Target, acylphosphatase from Betaproteobacteria: MATSERVCRHLSIHGRVQGVWYRESMRQFAESRAITGWVRNRMDGSVEAMVQGAPEAVEAIIRWAHRGPEAAQVDRVDVSAGDGDFPTFEKRTTG

Starting nanobody, numbered sequentially along the chain, as is the target: QVQLQESGGGLVQAGGSLRLSCAASGTVSGIKGMGWYRQAPGKERELVAGIVIGGTTIYADSVKSRFTISRDNAKNTVYLQMNSLKPEDTAVYYCAAEALLGYFEEYWGQGTQVTVSS

Here is the predicted structure of the unmutated complex.
């Protein structure tokens, strides 16, 4: 059993995803699944995130990210390899 | 810019109710959502309830069915009706707004203390 295995993924989230509590909802999901990393709004209107944790938890938050909170309309989630080592899940300022 | 003014906090016994209000002023036409966060001693600030301009609401699981967020569109004011209060609801409650003024920004009130005694 690979209980020490952790994966890290970078997400670029497009659609009507700002102004709908997307970042806060993701933070709450992440905390419930022991996922670390960060999330922020981008100036182009997208949301960017780094998600790190157990493989099944990271798969779950990526699946959630395609839907988001009820008020969101997610058009596309671009997933790529992430890197870094994060002790918490942080909501970052717009960049 | 957007300014947020909270009111309605205070001390209440467990099982009681409070109603928080938050009035927005300034460049209010850009506001796309308003809501309430809370921060208990030693904990991070967490979303309690939010409402977007189209009326869709979101609630933290811990307050679902006990708290109700509503909005008075004419007054640019949101309310948080808090019923069946528990000691664990003790926190500073902050009004927040997400507004599009060039790009999305968050605006915050000063906070209002809610204390629930047993």
């Amino acid at each position: 059993m690979a209980t020490s295995e952790r994966v890290c993924r970078h997400l670029s989230i497009h659609g009507r995803v700002q102004g709908v509590w997307y970042r806060e909802s993701m933070r709450q999901f992440a905390e419930s699944r022991a996922i670390t990393g960060w999330v922020r709004n981008r100036m182009d209107g997208s949301v960017e995130a780094m998600v790190q944790g157990a493989p099944e938890a990271v798969e779950a938050i990526i699946r959630w990210a395609h839907r988001g909170p009820e008020a969101a309309q997610v058009d596309r989630v671009d997933v790529s390899a992430g890197d870094g080592d994060f002790p918490t899940f942080e909501k970052r300022t717009t960049g | 810019q957007v300014q947020l003014q909270e009111s309605g906090g205070g001390l209440v016994q467990a099982g009681g109710s409070l109603r928080l209000s938050c009035a927005a002023s300034g460049t209010v036409s850009g506001i796309k959502g308003m809501g309430w966060y809370r921060q208990a001693p030693g904990k991070e600030r967490e979303l309690v309830a939010g409402i977007v301009i189209g009326g869709t609401t979101i609630y933290a699981d811990s307050v679902k069915s006990r708290f109700t967020i509503s909005r008075d569109n004419a007054k640019n004011t949101v309310y948080l009706q808090m019923n069946s209060l528990k000691p664990e609801d003790t926190a500073v409650y902050y009004c927040a707004a997400e507004a599009l003024l060039g790009y999305f920004e968050e605006y915050w009130g000063q906070g209002t203390q809610v204390t629930v005694s047993s």

Every structure and effect reported here comes from computational prediction rather than measurement.

## Variant 1

Gly50Ser and Val52Thr alter the binder's CDR2, where Gly50 grazes target Trp21 and Val52 rests against Trp21 and Ala71. When it comes to this pair, predicted binding gets worse. No reliable pose emerges. Both mutations bring a hydroxyl to a largely nonpolar patch, which may be unfavorable, but their effects cannot be separated.

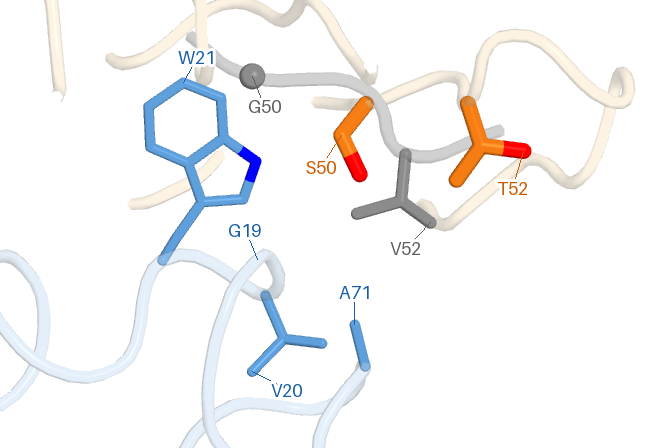
Gly50Ser and Val52Thr near target Trp21 and Ala71, with old side chains gray, new ones orange and target residues blue. Dashes in these pictures mark polar contacts in a single prediction; the text goes by what most predictions agree on, which may be fewer bonds.

## Variant 2

In CDR3, Tyr103Phe replaces a residue lying against target Met43 and Thr94, and Phe104Val one against Gln18 and Gly19. The variant is predicted to bind about as tightly as the incumbent and is not kept. Phe103 retains the tyrosine's partners, suggesting that the hydroxyl is dispensable. Val104 keeps Gln18 and gives up Gly19, but a backbone hydrogen bond to Thr94 and a contact from binder Lys32 to Gly19 may compensate.

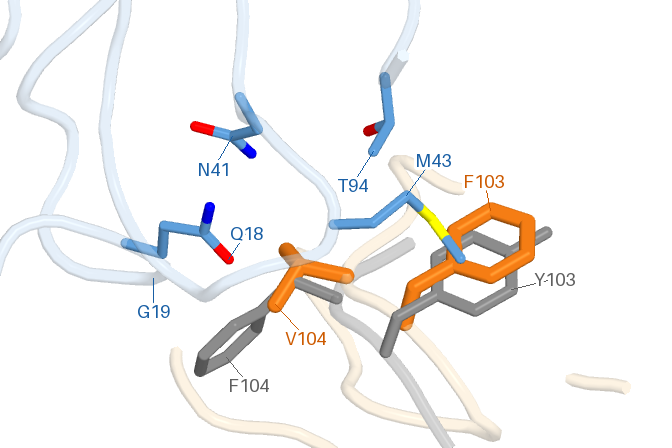
Tyr103Phe and Phe104Val with target Gln18, Gly19, Met43 and Thr94.

## Variant 3

Val52Ile lengthens the CDR2 side chain that meets target Trp21 and Ala71. With it in place, the binder roughly matches the incumbent in predicted binding, and valine stays. Ile52 touches Trp21 but not Ala71, so the extra carbon seems to bring no better fit.

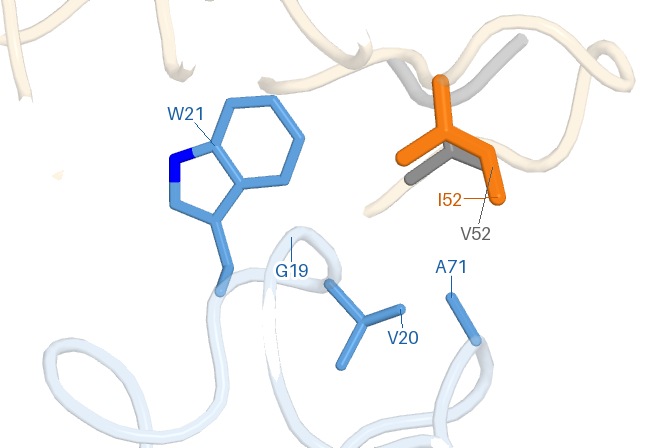
Val52Ile beside target Trp21 and Ala71.

## Variant 4

Thr56Arg changes a CDR2 residue lying against target Glu70 and Ala71, while Glu106Val removes CDR3's salt bridges from that position to target Arg23 and Lys91. The predicted call is reduced binding. The complex cannot be modelled with confidence. Valine cannot pair with a positive charge, and arginine may be too large for position 56, so either could be responsible.

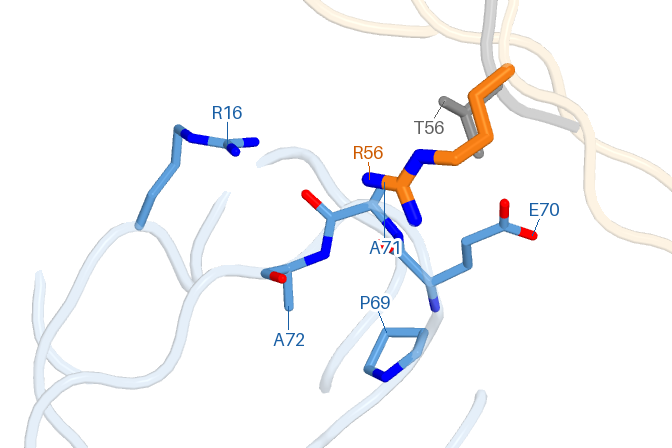
Thr56Arg near target Glu70 and Ala71, with the variant laid onto the earlier design's pose.

## Variant 5

Gly35Tyr puts an aromatic ring on a CDR1 residue that only brushes target Trp21. Here, predicted binding gets worse. No dependable placement is found for the binder. The absence of a side chain probably leaves room for the tryptophan, and tyrosine would compete for that space.

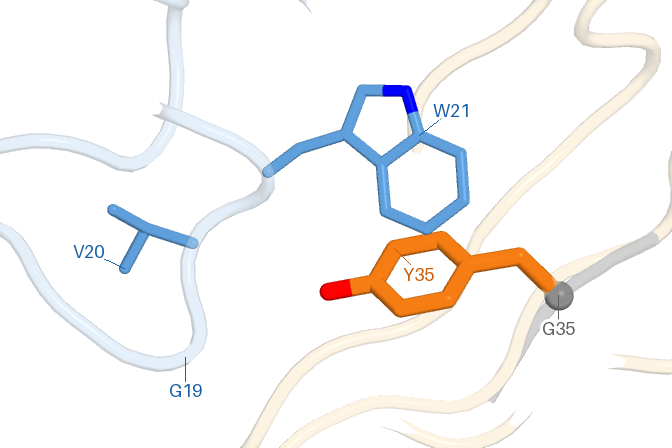
Gly35Tyr beside target Gly19, Val20 and Trp21.

## Variant 6

Gly35Tyr is paired with Ile51Tyr in CDR2, where the original residue likewise makes only glancing contact with target Trp21. This variant is expected to bind less tightly than the incumbent. Its pose is again uncertain. Gly35Tyr has that effect alone, so the result shows only that Tyr51 does not rescue it.

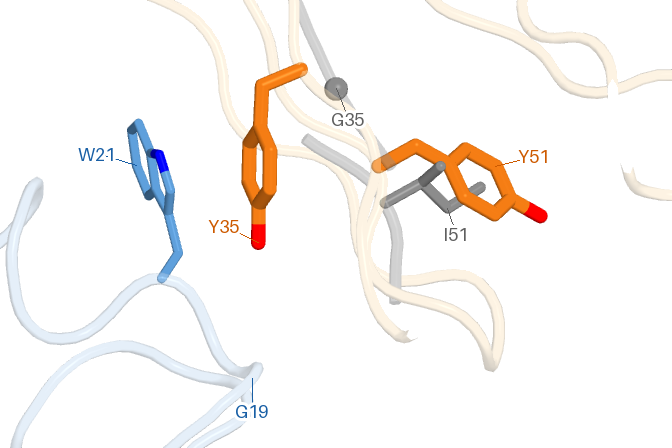
Gly35Tyr and Ile51Tyr with target Gly19 and Trp21.

## Variant 7

Gly33Ser adds a small side chain in CDR1, at the edge of target Trp21, and Phe104Ile replaces the CDR3 ring against Gln18 and Gly19. With both in place, the binder is predicted to outperform the incumbent by a wide margin, and it becomes the new incumbent.

Ser33 now sits against Trp21, while Ile104 keeps Gln18. Binder Tyr37 loses target Glu24, binder Arg45 its backbone hydrogen bond to Arg27, and binder Glu106 its salt bridge to Lys91. A closer fit around the tryptophan and its loop may outweigh these losses, though neither mutation can be credited alone.

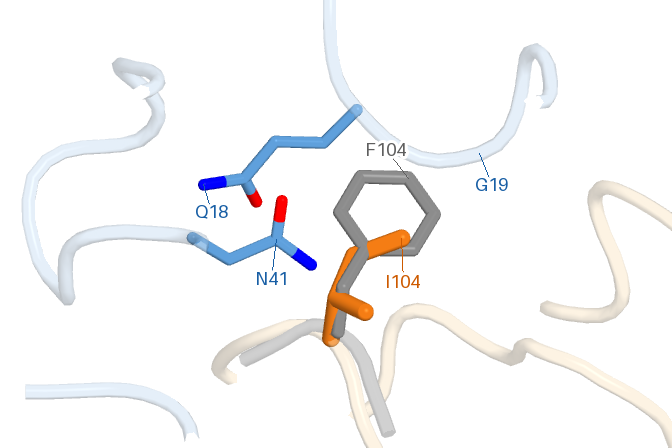
Phe104Ile with target Gln18, Gly19 and Asn41.

## Variant 8

Thr56Ile alters the CDR2 contact with target Glu70 and Ala71, and Glu98Ser replaces a CDR3 residue salt-bridged to Arg23. The prediction is that binding falls sharply.

Ser98 has no stable partner, and the binder shifts. Ile56 meets Val20 and Ala71 and forms a backbone hydrogen bond with Trp21, which binder Val52 also reaches. However, framework residues Tyr37 and Leu47 lose their packing with Trp21, and Tyr37 its hydrogen bond to Lys91. The salt bridge may help hold the binder's orientation, although Ile56 could also drive the movement.

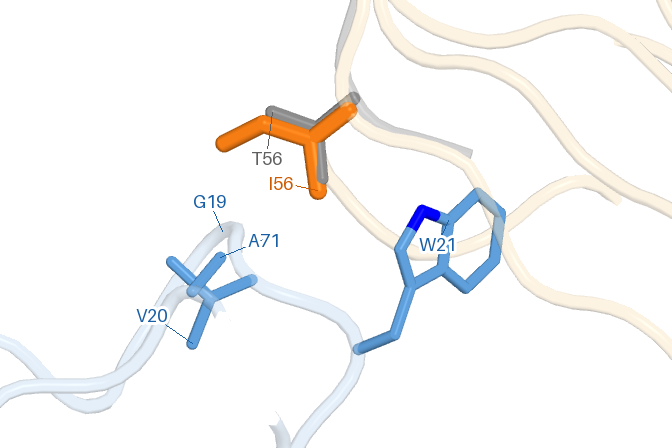
Thr56Ile near target Val20, Trp21 and Ala71, with the old binder laid onto the new pose.

## Variant 9

Val52Ile returns on the incumbent carrying Ser33 and Ile104, in which Val52 lies against target Val20 and Ala71. In this setting, predicted binding gets worse. Ile52 has the same partners, so the contacts do not explain the decline. Since this mutation was neutral earlier, tolerance for the extra carbon appears to depend on the surrounding interface.

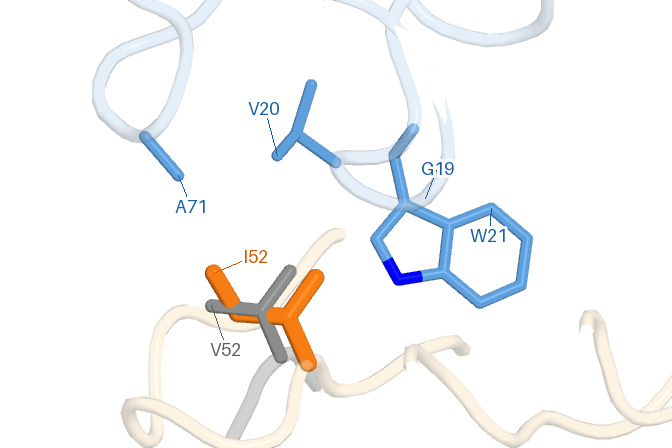
Val52Ile with target Val20, Trp21 and Ala71.

## Variant 10

Val52Ile is combined with Thr56Asn, changing the CDR2 residues that share target Ala71 and also touch Val20 and Glu70, respectively. The modelled complex binds less tightly than the incumbent's. Ile52 retains only Val20, and Asn56 only Ala71. Thinner packing is a plausible cause, but Val52Ile is already unfavorable here, leaving the asparagine's role unclear.

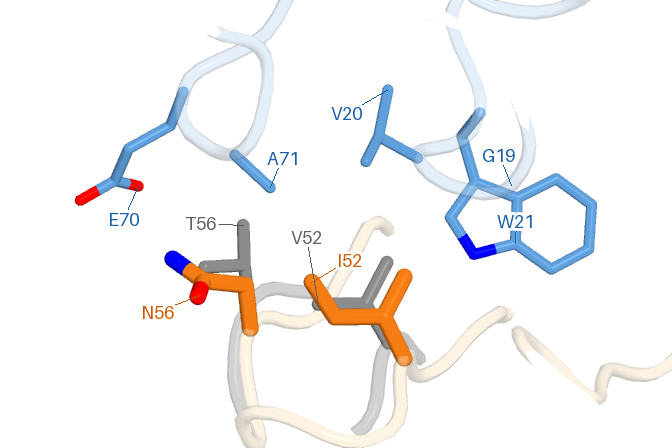
Val52Ile and Thr56Asn with target Val20, Glu70 and Ala71.

## Variant 11

Ile53Arg in CDR2 and Leu100Lys in CDR3 put positive charges in place of hydrophobic residues that have no consistent target contact. With these in place, the binder outperforms the incumbent in predicted binding, and both are carried forward. Neither new residue engages the target steadily, so contacts offer no explanation. Charged side chains may simply suit these loop positions better if they face solvent.

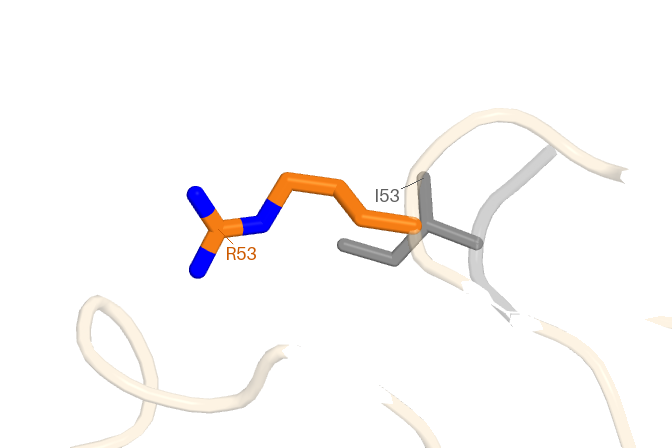
Ile53Arg, with no target residue close enough to be drawn.

## Variant 12

Ser33Lys replaces the CDR1 serine against target Trp21, and Ile51Val shortens a CDR2 residue that skims the same tryptophan. The predicted call is a large reduction in binding. No trustworthy pose is obtained. A long, charged lysine may not fit where serine does, though Val51 could contribute.

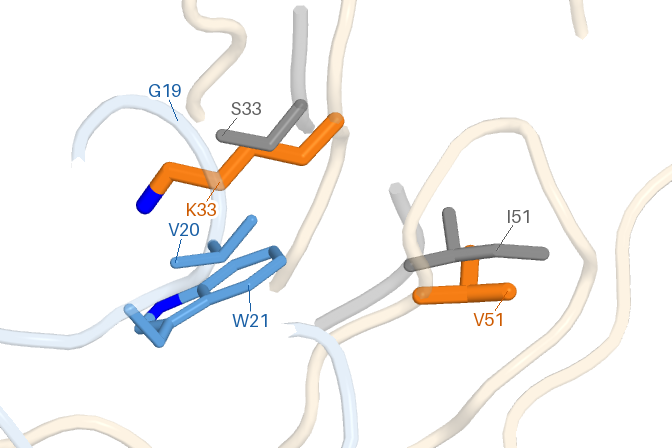
Ser33Lys and Ile51Val near target Gly19, Val20 and Trp21.

## Variant 13

Tyr59Trp enlarges a CDR2 aromatic residue that has no lasting contact with the target. With this mutation, predicted binding gets better, and the variant becomes the incumbent. Trp59 just reaches Gln28 on a target helix. The larger ring may extend the interface's rim, but so light a touch is an incomplete explanation.

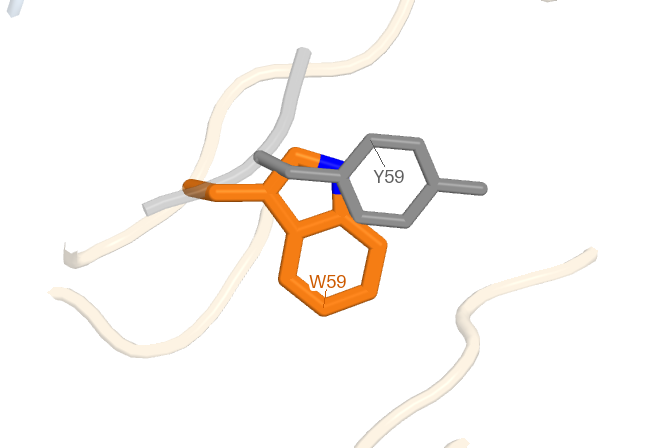
Tyr59Trp, with no target residue near enough to be shown.

## Variant 14

Ser33Val changes the CDR1 contact with target Trp21, and Tyr103Ile removes the CDR3 ring against Met43 and Thr94. The variant is predicted to bind far less tightly than the incumbent. Its position on the target is unresolved. Branched valine may crowd the tryptophan, and isoleucine may cover less surface than a flat ring. Either or both could account for the loss.

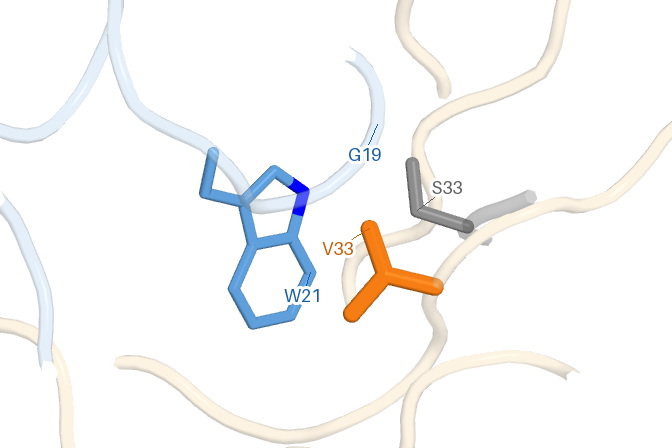
Ser33Val beside target Gly19 and Trp21.

## Variant 15

Ile51Val trims the CDR2 residue at the fringe of target Trp21, while Tyr103Ala cuts back the CDR3 side chain spanning Met43 and Thr94. With both in place, the binder is expected to underperform the incumbent substantially.

Val51 still grazes Trp21, but Ala103 keeps only Met43, and binder Glu44 comes near the like-charged target Glu31. The missing ring is the more visible cause, although Ile51Val is not tested alone.

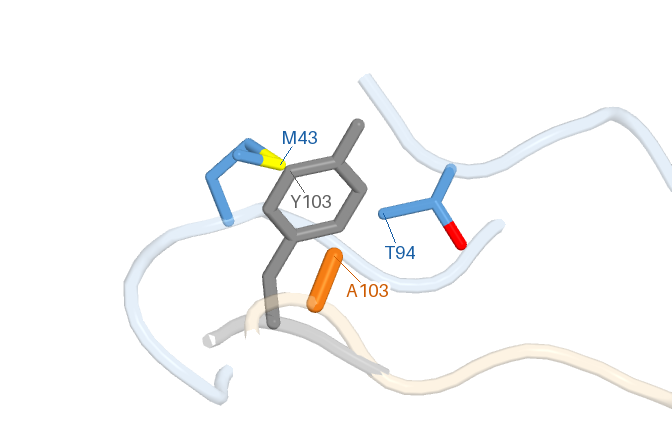
Tyr103Ala with target Met43 and Thr94.

## Variant 16

In CDR2, Thr56Asp introduces a negative charge at the contact with target Glu70 and Ala71, and Ile58Phe replaces a residue nestled against Trp21, Glu24 and Ser25. The prediction is greatly reduced binding.

Asp56 keeps only Ala71, and Phe58 only Trp21. Binder Leu47 loses Trp21 and Glu24, Tyr37 loses its hydrogen bond to Lys91, and Glu44 approaches target Glu31. New contacts from Ser33 (a hydrogen bond to Trp21) and Tyr37 (packing with Glu24) apparently do not compensate. Glu70 may repel the aspartate, and the rigid ring may fit poorly against the helix.

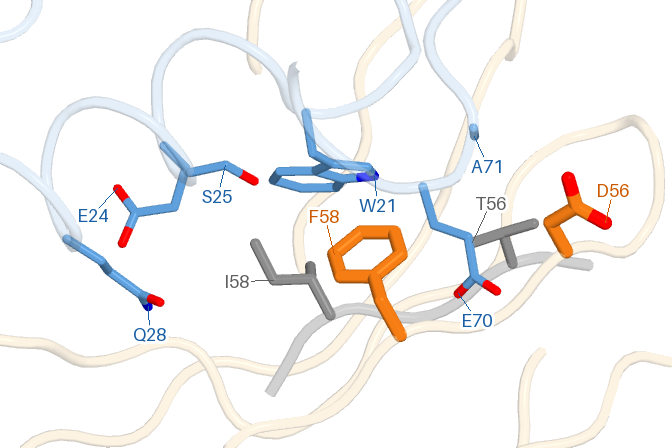
Thr56Asp and Ile58Phe with target Trp21, Glu24, Ser25, Glu70 and Ala71.

## Variant 17

Gly50Met adds a long, flexible side chain where CDR2 lightly touches target Trp21. For this mutation, predicted binding gets much worse.

Met50 does contact Trp21, but the binder moves. Its Lys32 leaves target Gly19, Ser33 exchanges packing with Trp21 for a hydrogen bond, and Tyr37 gains Glu24 while losing its bond to Lys91. Binder Glu44 again nears target Glu31. Methionine probably takes up space that the tryptophan needs, consistent with the earlier loss when serine occupied this position.

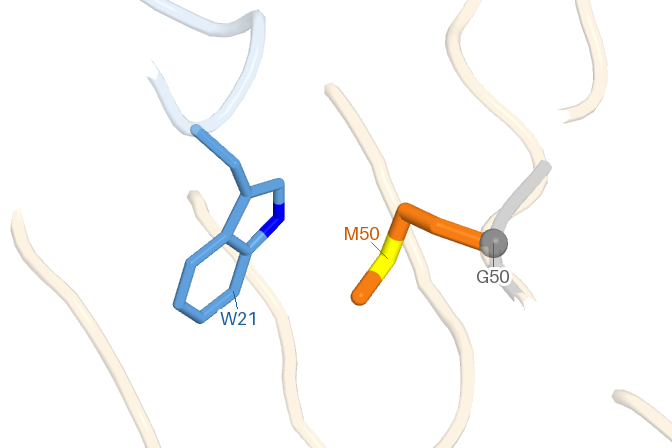
Gly50Met beside target Trp21, with the old binder laid onto the new pose.

## Variant 18

Tyr103Leu and Ile104Asn alter CDR3. Tyr103 covers target Met43 and Thr94, while Ile104 in this incumbent lies against Gln18 and Asn41 and forms a backbone hydrogen bond with Thr94. The modelled complex binds much less tightly than the incumbent's.

Leu103 retains only Met43, Asn104 is left with a hydrogen bond to Gln18, and binder Glu98 gains packing with Gly19. The polar contact seems a poor substitute for nonpolar surface and the link to Thr94, though the two mutations are not separated.

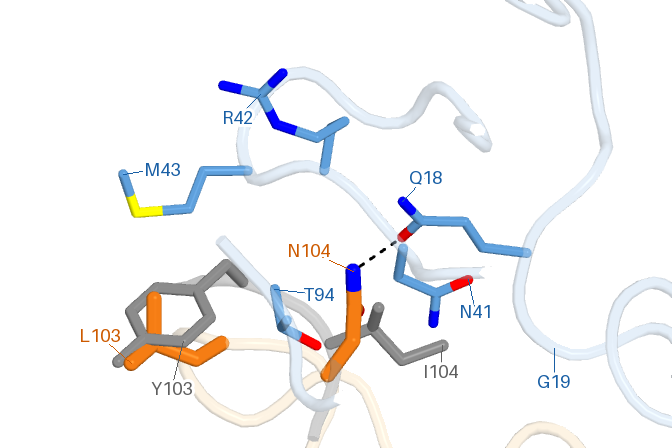
Tyr103Leu and Ile104Asn with target Gln18, Asn41, Met43 and Thr94.

## Final design and what the predictions favor

The best design is variant 13, which carries Gly33Ser, Ile53Arg, Tyr59Trp, Leu100Lys and Phe104Ile. It is predicted to bind far better than the starting nanobody, with a confidently modelled interface.

Final sequence: QVQLQESGGGLVQAGGSLRLSCAASGTVSGIKSMGWYRQAPGKERELVAGIVRGGTTIWADSVKSRFTISRDNAKNTVYLQMNSLKPEDTAVYYCAAEAKLGYIEEYWGQGTQVTVSS

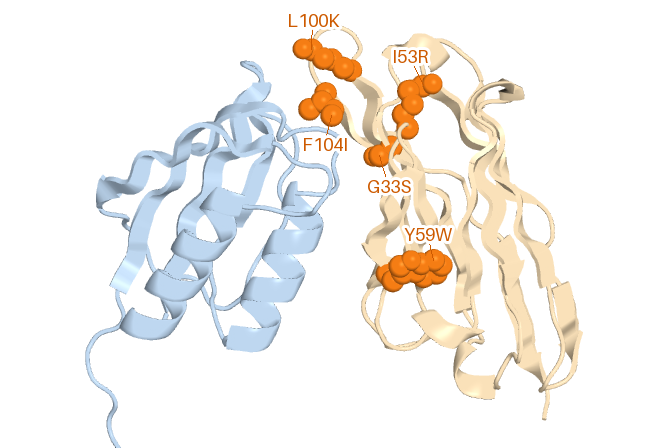
The whole final complex, with the target pale blue, the binder pale orange and side chains that differ from the start as orange spheres.

The predictions favor a binder that surrounds target Trp21 without crowding it. Binder Tyr37, Leu47 and Ile58 supply hydrophobic contact, a small serine suits position 33, and glycines at 35 and 50 appear to leave the necessary room. Compact Val52 and Thr56 cover target Val20, Glu70 and Ala71, while Lys32 rests against Gly19.

In CDR3, they favor an aromatic ring at 103 across target Met43 and Thr94, and a nonpolar residue such as isoleucine at 104, against Gln18 and Asn41. Binder Glu98 and Glu106 pair with target Arg23, and Tyr37 hydrogen-bonds to Lys91. Outside the main contacts, tryptophan at 59 and positive charges at 53 and 100, tested together, improve predicted binding for less certain reasons.

The clearest thing to avoid is bulk at 35 or 50, followed by isoleucine at 52 in the improved interface. Paired mutations also argue, less directly, against residues larger than serine at 33, a nonaromatic residue at 103, a polar one at 104, replacing Thr56 or Ile58, and removing either glutamate that meets target Arg23.